The target is a phage protein, with this sequence: MVTKREVVEKRKKLVSLAKKKVSFNKGDKRVYSPKLCVVCGRPLSSLIINENKYIIIQAHTRYHINDLFIVDACSDITSCYRTLKKKGELEEDVDVKQYQARCEEEKGRLLK

The starting minibinder has this sequence: MLTIKELEILLEILEWALKQAQKNAKNNKDDDTSERDIEIQLQEIERKISIVRDLIKEKKEKQ

Predicted starting complex, target first:
Amino acid sequence: MVTKREVVEKRKKLVSLAKKKVSFNKGDKRVYSPKLCVVCGRPLSSLIINENKYIIIQAHTRYHINDLFIVDACSDITSCYRTLKKKGELEEDVDVKQYQARCEEEKGRLLK
Amino acid sequence: MLTIKELEILLEILEWALKQAQKNAKNNKDDDTSERDIEIQLQEIERKISIVRDLIKEKKEKQ
């Protein structure tokens, strides 16, 4: 389970790690393997069976963290929200005070 | 070269991605990628996690 604010934070962490970014649009054939969004898990490419090629099915950004680590995420955060909601992984918003307390507690545990 | 802190952030992201990919394998057989594609995605994420964990261990041992 994850909140919308936590999704924003995951995407910010990804941006902060990346040295460069490359955008891909639907229909782009510059992909040779199945790709998923590291934030919401939705597929970003699909196999064209007749051509043994992959095609982009969702606009996404490829993040180059270094030479060894290249990861992808949906370009539009609302795509992440929809996917997580369909999977039952998106939490409803909570009261602001309660949310702030939870975020500080979670941040402390994750940063140790 | 990534710092230990940056590697730990990357590990967190990859572990989350693995959980999401595993849920895709269990919950959705219709509109998602084929079972072969799901397995390729899982193997790729697991490989990256393994590499990141090894790098963190190596850097901590040099401290």

All structures and changes in binding described here are computed predictions, not measurements.

## Trial 1: I13V and L14M

The binder's Ile13 rests against target Lys13, Leu14 and Val38, while its Leu14 grazes target Val71. What happens with I13V and L14M, in the first helix?

Result: The pair is predicted to be tolerated, and the starting design remains the running best. Val13 only skims the target, while Met14 packs against Val71, so a loss and a gain may cancel.

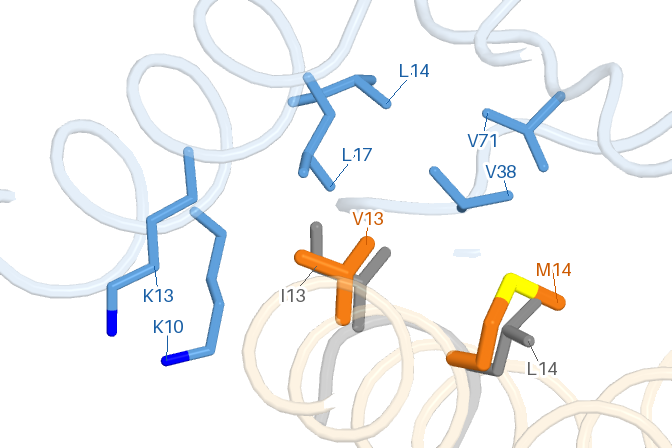
I13V and L14M near target Lys13, Leu14, Val38 and Val71, with old side chains gray, new ones orange and target residues blue. In every panel, a dashed line is a polar contact in that particular model; the text follows the consensus of the predictions, so the two can differ.

## Trial 2: L2M and D37E

Binder Leu2, in the opening loop, touches target Ile65. Asp37, in the second helix, contacts target Pro34 and hydrogen-bonds to Tyr54. How do L2M and D37E fare?

Result: Predicted stability hardly moves, and neither edit is kept. Met2 still meets Ile65, and Glu37 exchanges Tyr54 for a hydrogen bond to target Leu47's backbone, apparently an even trade.

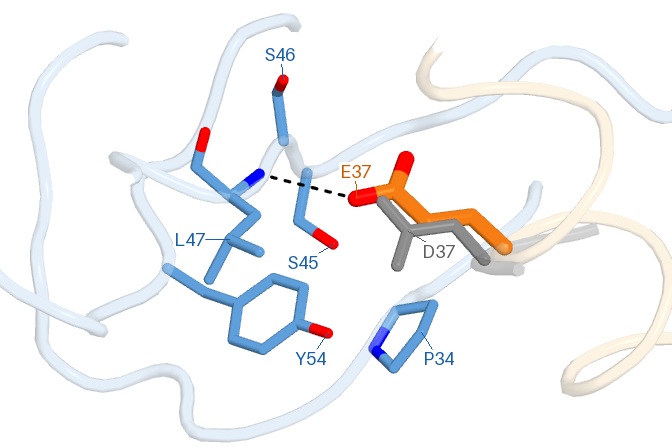
D37E near target Pro34, Leu47 and Tyr54.

## Trial 3: R36E and K48F

In the binder's second helix, Arg36 brushes target Leu47 and Tyr54, and Lys48 hydrogen-bonds to target Ile70's backbone. What do R36E and K48F do?

Result: They are predicted to be neutral and are dropped. Glu36 has no lasting target contact. Phe48 lies against target Phe69, perhaps offsetting the lost hydrogen bond.

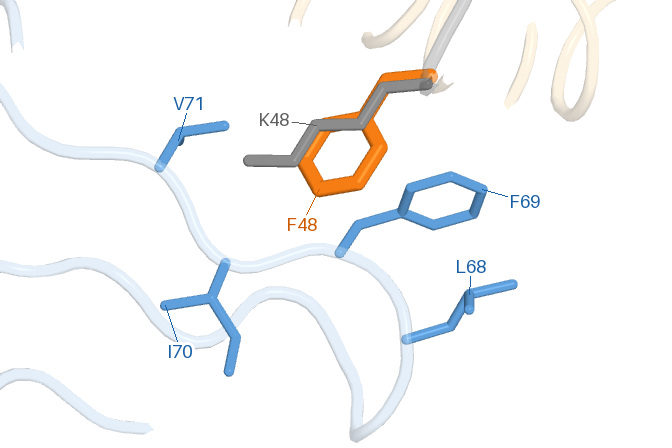
K48F near target Phe69 and Ile70.

## Trial 4: A17I and R36L

Binder Ala17, in the first helix, sits against target Val38, while Arg36 makes only glancing contact. What follows from A17I with R36L?

Result: The pair is predicted to destabilize the complex severely and is discarded. Ile17 touches target Cys37 and Val38, Leu36 has no steady partner, and binder Gln20 loses target Cys40. Since replacing Arg36 was tolerated in trial 3, crowding by the branched isoleucine is the likelier cause.

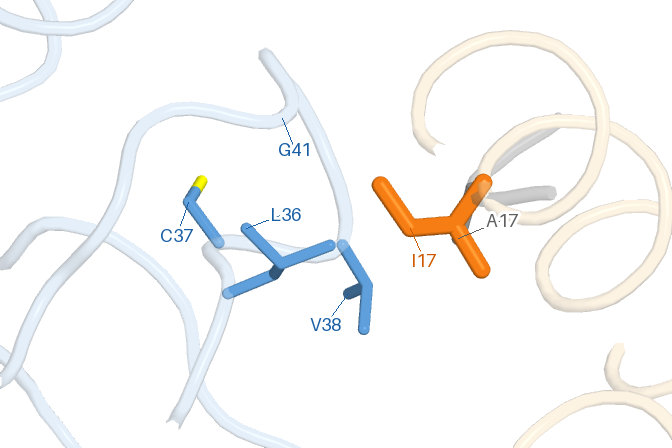
A17I near target Cys37 and Val38.

## Trial 5: K23E and Q41M

Binder Lys23 forms a salt bridge with target Glu89, and binder Gln41 lies against target Pro34 and Leu36. Where do K23E and Q41M lead?

Result: They are predicted to stabilize the complex, giving a new running best. Met41 adds target Lys35 to its packing, and binder Gln20 and Asn24 gain contacts with target Lys87. Methionine plausibly suits this largely nonpolar patch, outweighing the like charges of Glu23 and Glu89, although neither edit is tested alone.

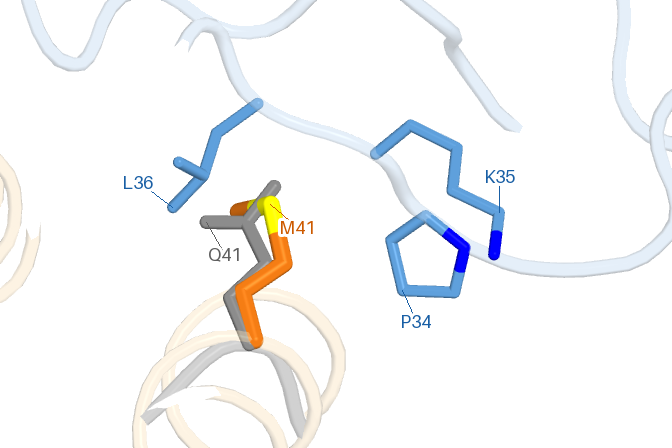
Q41M near target Pro34, Lys35 and Leu36.

## Trial 6: D30K and D31F

Binder Asp30 ends the first helix and Asp31 begins the following loop, and neither holds a steady target contact. Do D30K and D31F matter?

Result: Together they are predicted to be advantageous, and both join the running best. Lys30 packs against and hydrogen-bonds with target Lys86, while Phe31 settles against target Pro43, Thr83 and Lys87. The gain probably comes from extending the interface, with each edit's share unknown.

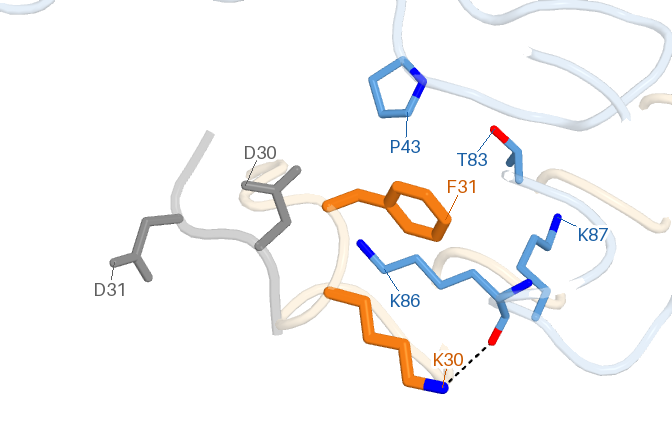
D30K and D31F near target Pro43, Thr83, Lys86 and Lys87, with the old binder laid onto the new pose.

## Trial 7: E12M and V52I

Binder Glu12 makes a salt bridge with target Lys13, and binder Val52 touches target Phe69. What comes of E12M and V52I?

Result: The prediction is essentially unchanged, so the running best stands. Met12 only grazes Lys13, and Ile52 keeps the Phe69 contact. The salt bridge seems dispensable, perhaps because water competes for surface charges.

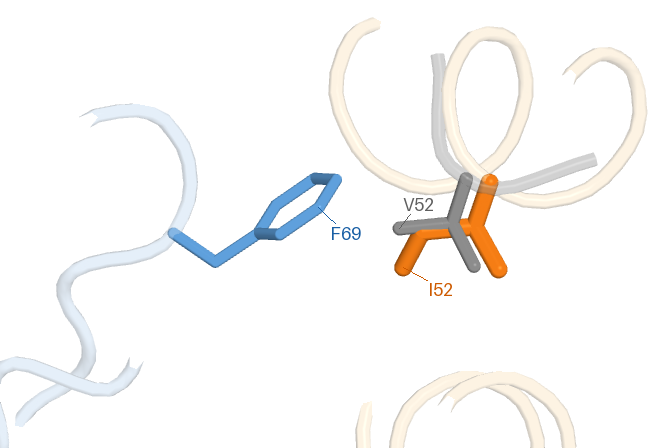
V52I beside target Phe69.

## Trial 8: L10N and D37T

Binder Leu10 packs against target Phe69, and Asp37 contacts target Pro34 and Tyr54. How does the complex respond to L10N and D37T?

Result: The pair is predicted to be highly damaging and is rejected. Asn10 still touches Phe69 and hydrogen-bonds to target Asn66, while Thr37 bonds to target Leu47's backbone. The binder shifts, and its Leu2, Glu6 and Ile9 lose contacts. A polar residue in a hydrophobic patch may be responsible, though Thr37 could contribute.

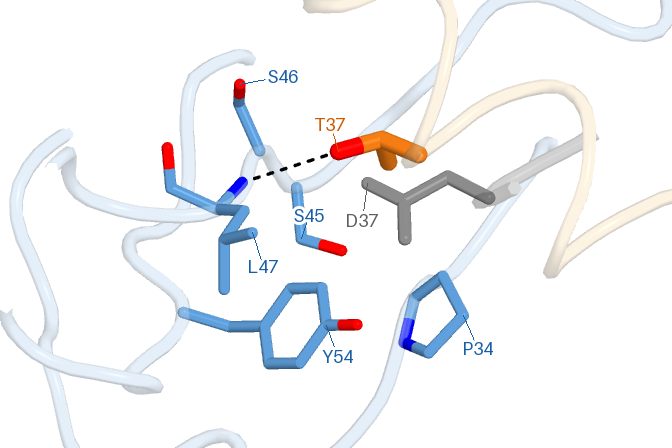
D37T near target Pro34, Leu47 and Tyr54.

## Trial 9: A17I and E23H

Binder Ala17 touches target Val38, and Glu23 sits near the similarly charged target Glu89. What happens when A17I accompanies E23H?

Result: Strong destabilization is predicted, and neither edit survives. Ile17 meets target Leu36 and Val38, and His23 meets target Lys87, but binder Gln20 again loses Cys40 and Ile45 loses Leu36. A17I is common to this trial and trial 4, suggesting too little room for isoleucine.

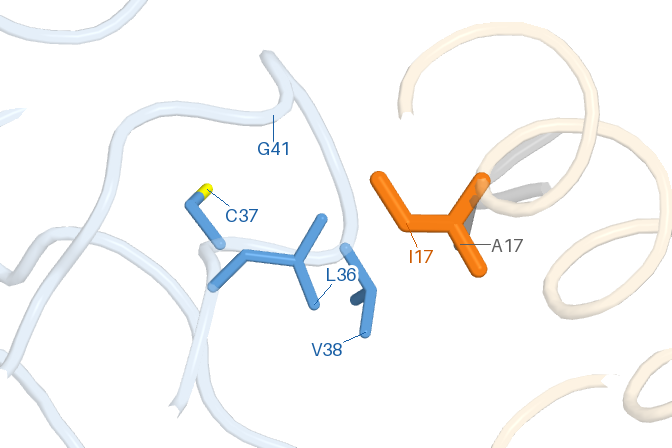
A17I near target Leu36 and Val38.

## Trial 10: E12K and L55R

Binder Glu12 pairs with target Lys13, and Leu55, late in the second helix, rests on target Phe69. What is the effect of E12K and L55R?

Result: Both together are predicted to be tolerated, but are not adopted. Lys12 has no steady contact, and Arg55 skims target Asn66, Leu68 and Phe69. These positions probably contribute little.

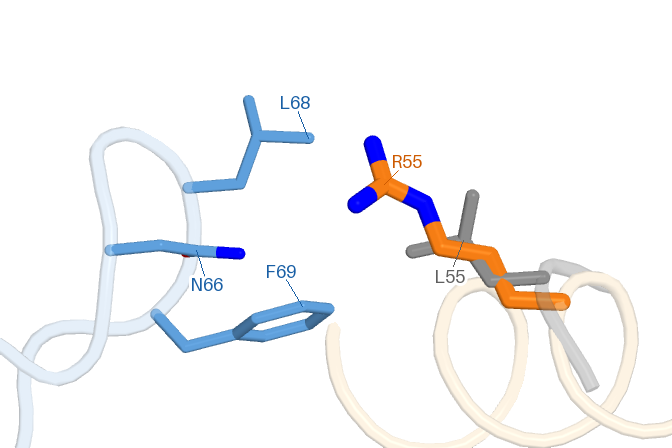
L55R near target Asn66, Leu68 and Phe69.

## Trial 11: E12D and I51M

Binder Glu12 reaches target Lys13, and binder Ile51 touches target Phe69. How do E12D and I51M compare?

Result: Predicted stability stays level, leaving the running best in place. Asp12 forms salt bridges with target Lys10 and Lys13, and Met51 retains Phe69. Position 12 appears largely indifferent to charge.

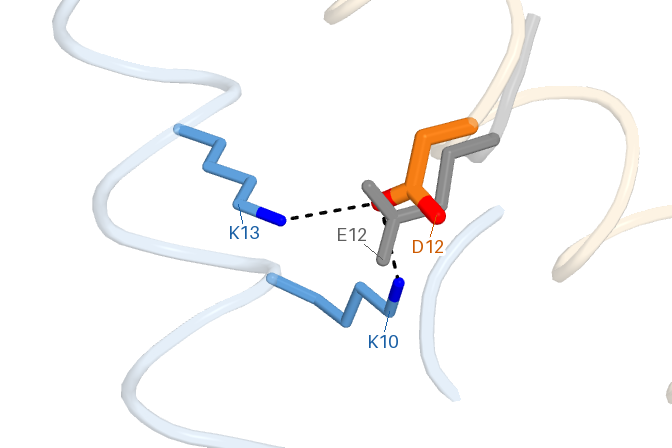
E12D near target Lys10 and Lys13.

## Trial 12: A21G and I51M

Binder Ala21, in the first helix, brushes target Leu36, while Ile51 contacts Phe69. What does A21G with I51M bring?

Result: The combination is predicted to be damaging and is set aside. Gly21 skims target Leu36 and Gly41, and Met51 adds target Leu68. The contacts hardly explain the loss. Since I51M was tolerated in trial 11, glycine's tendency to loosen helices is the likelier reason.

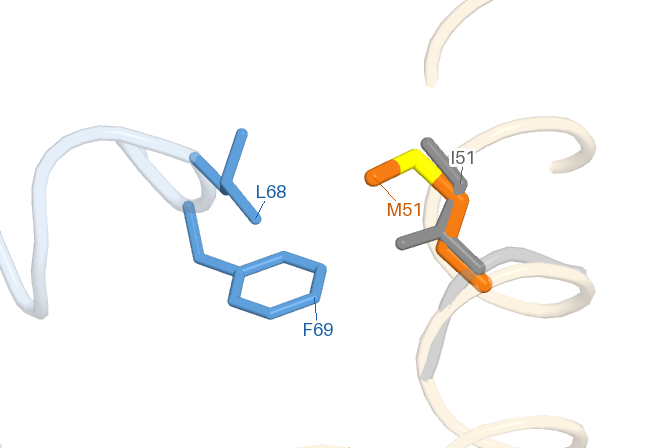
I51M near target Leu68 and Phe69.

## Trial 13: Q20R and N24T

Binder Gln20 touches target Cys40, binder Asn24 hydrogen-bonds to target Gly41's backbone, and both hydrogen-bond to target Lys87. What changes with Q20R and N24T?

Result: These edits are predicted to stabilize the complex and enter the running best. Arg20 keeps Cys40 and forms a salt bridge with target Glu89, despite the positive Lys87 nearby. Thr24 preserves the hydrogen bonds and adds packing on target Pro43. Either addition could explain the gain.

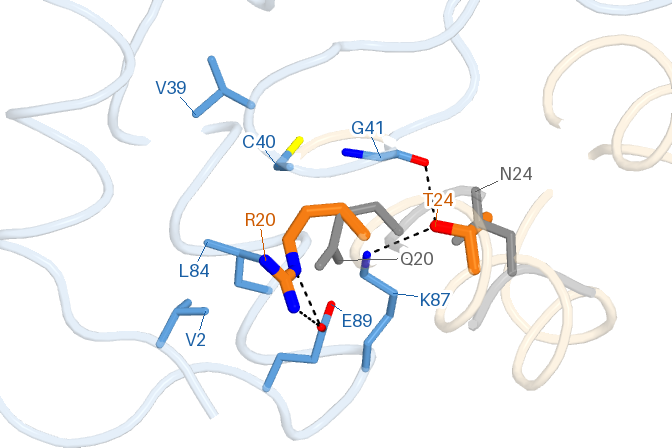
Q20R and N24T near target Cys40, Gly41, Lys87 and Glu89.

## Trial 14: I9V and N27V

In the binder's first helix, Ile9 lies against target Lys13 and Leu17, and Asn27 against target Lys87. Do I9V and N27V make a difference?

Result: No appreciable change is predicted, and neither is retained. The valines keep the same partners, suggesting that these contacts need no exact shape.

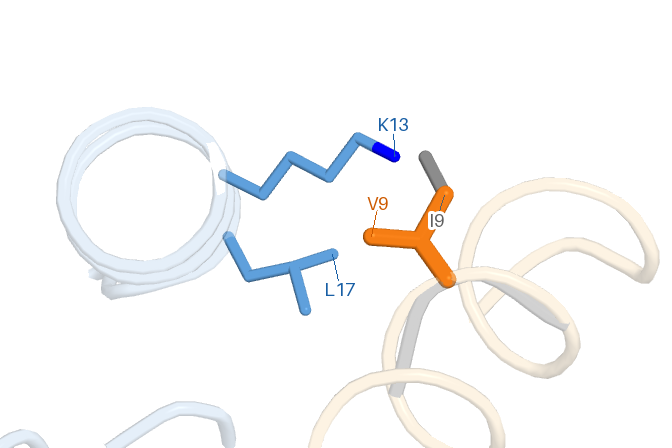
I9V near target Lys13 and Leu17.

## Trial 15: I9L and D37E

Binder Ile9 contacts target Lys13 and Leu17, and Asp37 contacts target Pro34 and Tyr54. What about I9L with D37E?

Result: This pair is predicted to be tolerated, and the running best holds. Leu9 keeps its partners. Glu37 adds packing on target Ser46 and Leu47 and moves its hydrogen bond from Tyr54 to Leu47's backbone, seemingly another even exchange.

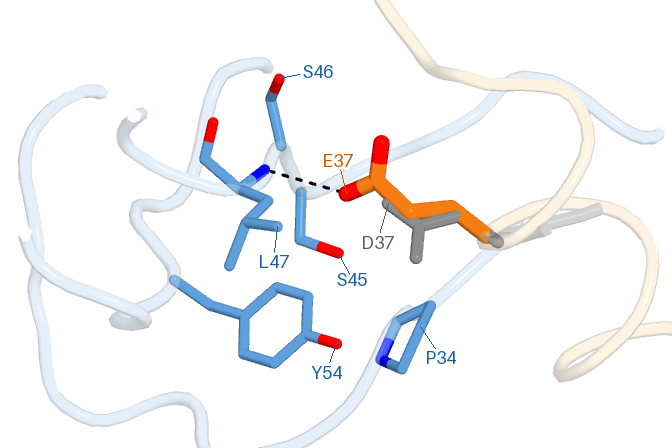
D37E near target Pro34, Ser46, Leu47 and Tyr54.

## Trial 16: L2V and T24I

Binder Leu2 touches target Ile65, while Thr24 packs against target Pro43 and hydrogen-bonds to Gly41 and Lys87. How do L2V and T24I turn out?

Result: They are predicted to destabilize the complex and are dropped. Val2 touches target Asn66 instead. Ile24 packs against Gly41 and Lys87 without hydrogen bonds, and binder Asn27 and Phe31 lose contacts. The missing hydroxyl is a plausible cause, though L2V may share responsibility.

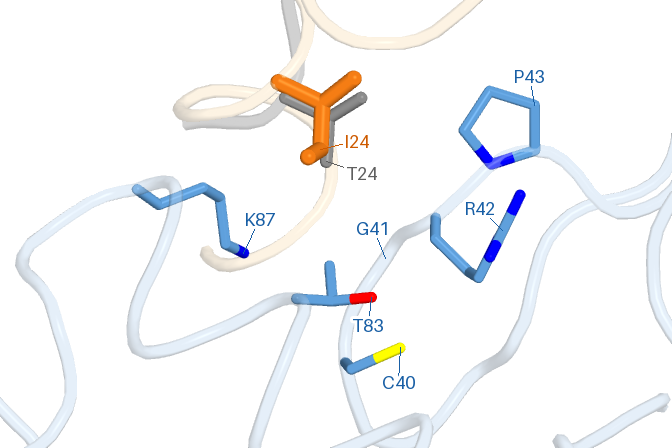
T24I near target Gly41, Pro43 and Lys87.

## The overall best

The design from trial 13 carries Q20R, K23E, N24T, D30K, D31F and Q41M. It is predicted to form a far more stable complex than the starting design, with a confidently modelled interface.

Its sequence is: MLTIKELEILLEILEWALKRAQETAKNNKKFDTSERDIEIMLQEIERKISIVRDLIKEKKEKQ

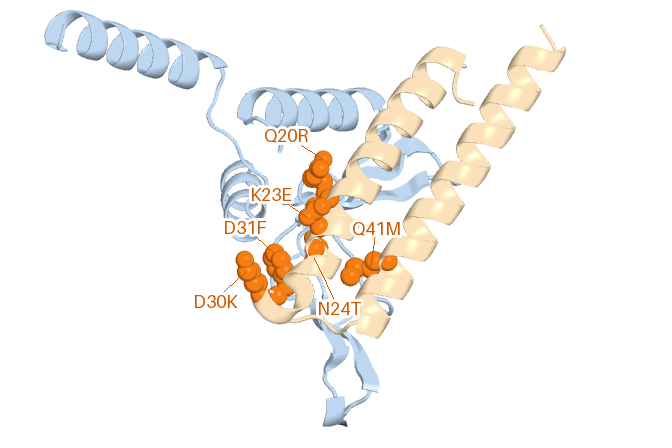
The whole final complex, with the target pale blue, the binder pale orange and side chains that differ from the start as orange spheres.

## What this target wants

The predictions favor hydrophobic binder residues along the main interface: Leu10, Ile51 and Val52 against target Phe69, Ile13 and a small Ala17 against Val38, and Met41 and Ile45 against Leu36. Binder Trp16, never varied, packs against target Val2, Lys10 and Val39.

Around target Gly41, Pro43 and Lys86 to Glu89, they favor a positive Arg20, a small hydrogen-bonding Thr24, and Lys30 beside an aromatic Phe31. These arrived in pairs, so individual credit remains uncertain.

Binder positions 9 and 51 accept similar hydrophobic residues, 37 accepts either acid, and 12 and 55 appear permissive. The predictions argue most firmly against isoleucine at 17, and more tentatively against glycine at 21, a polar residue at 10 and losing the hydrogen bonds at 24.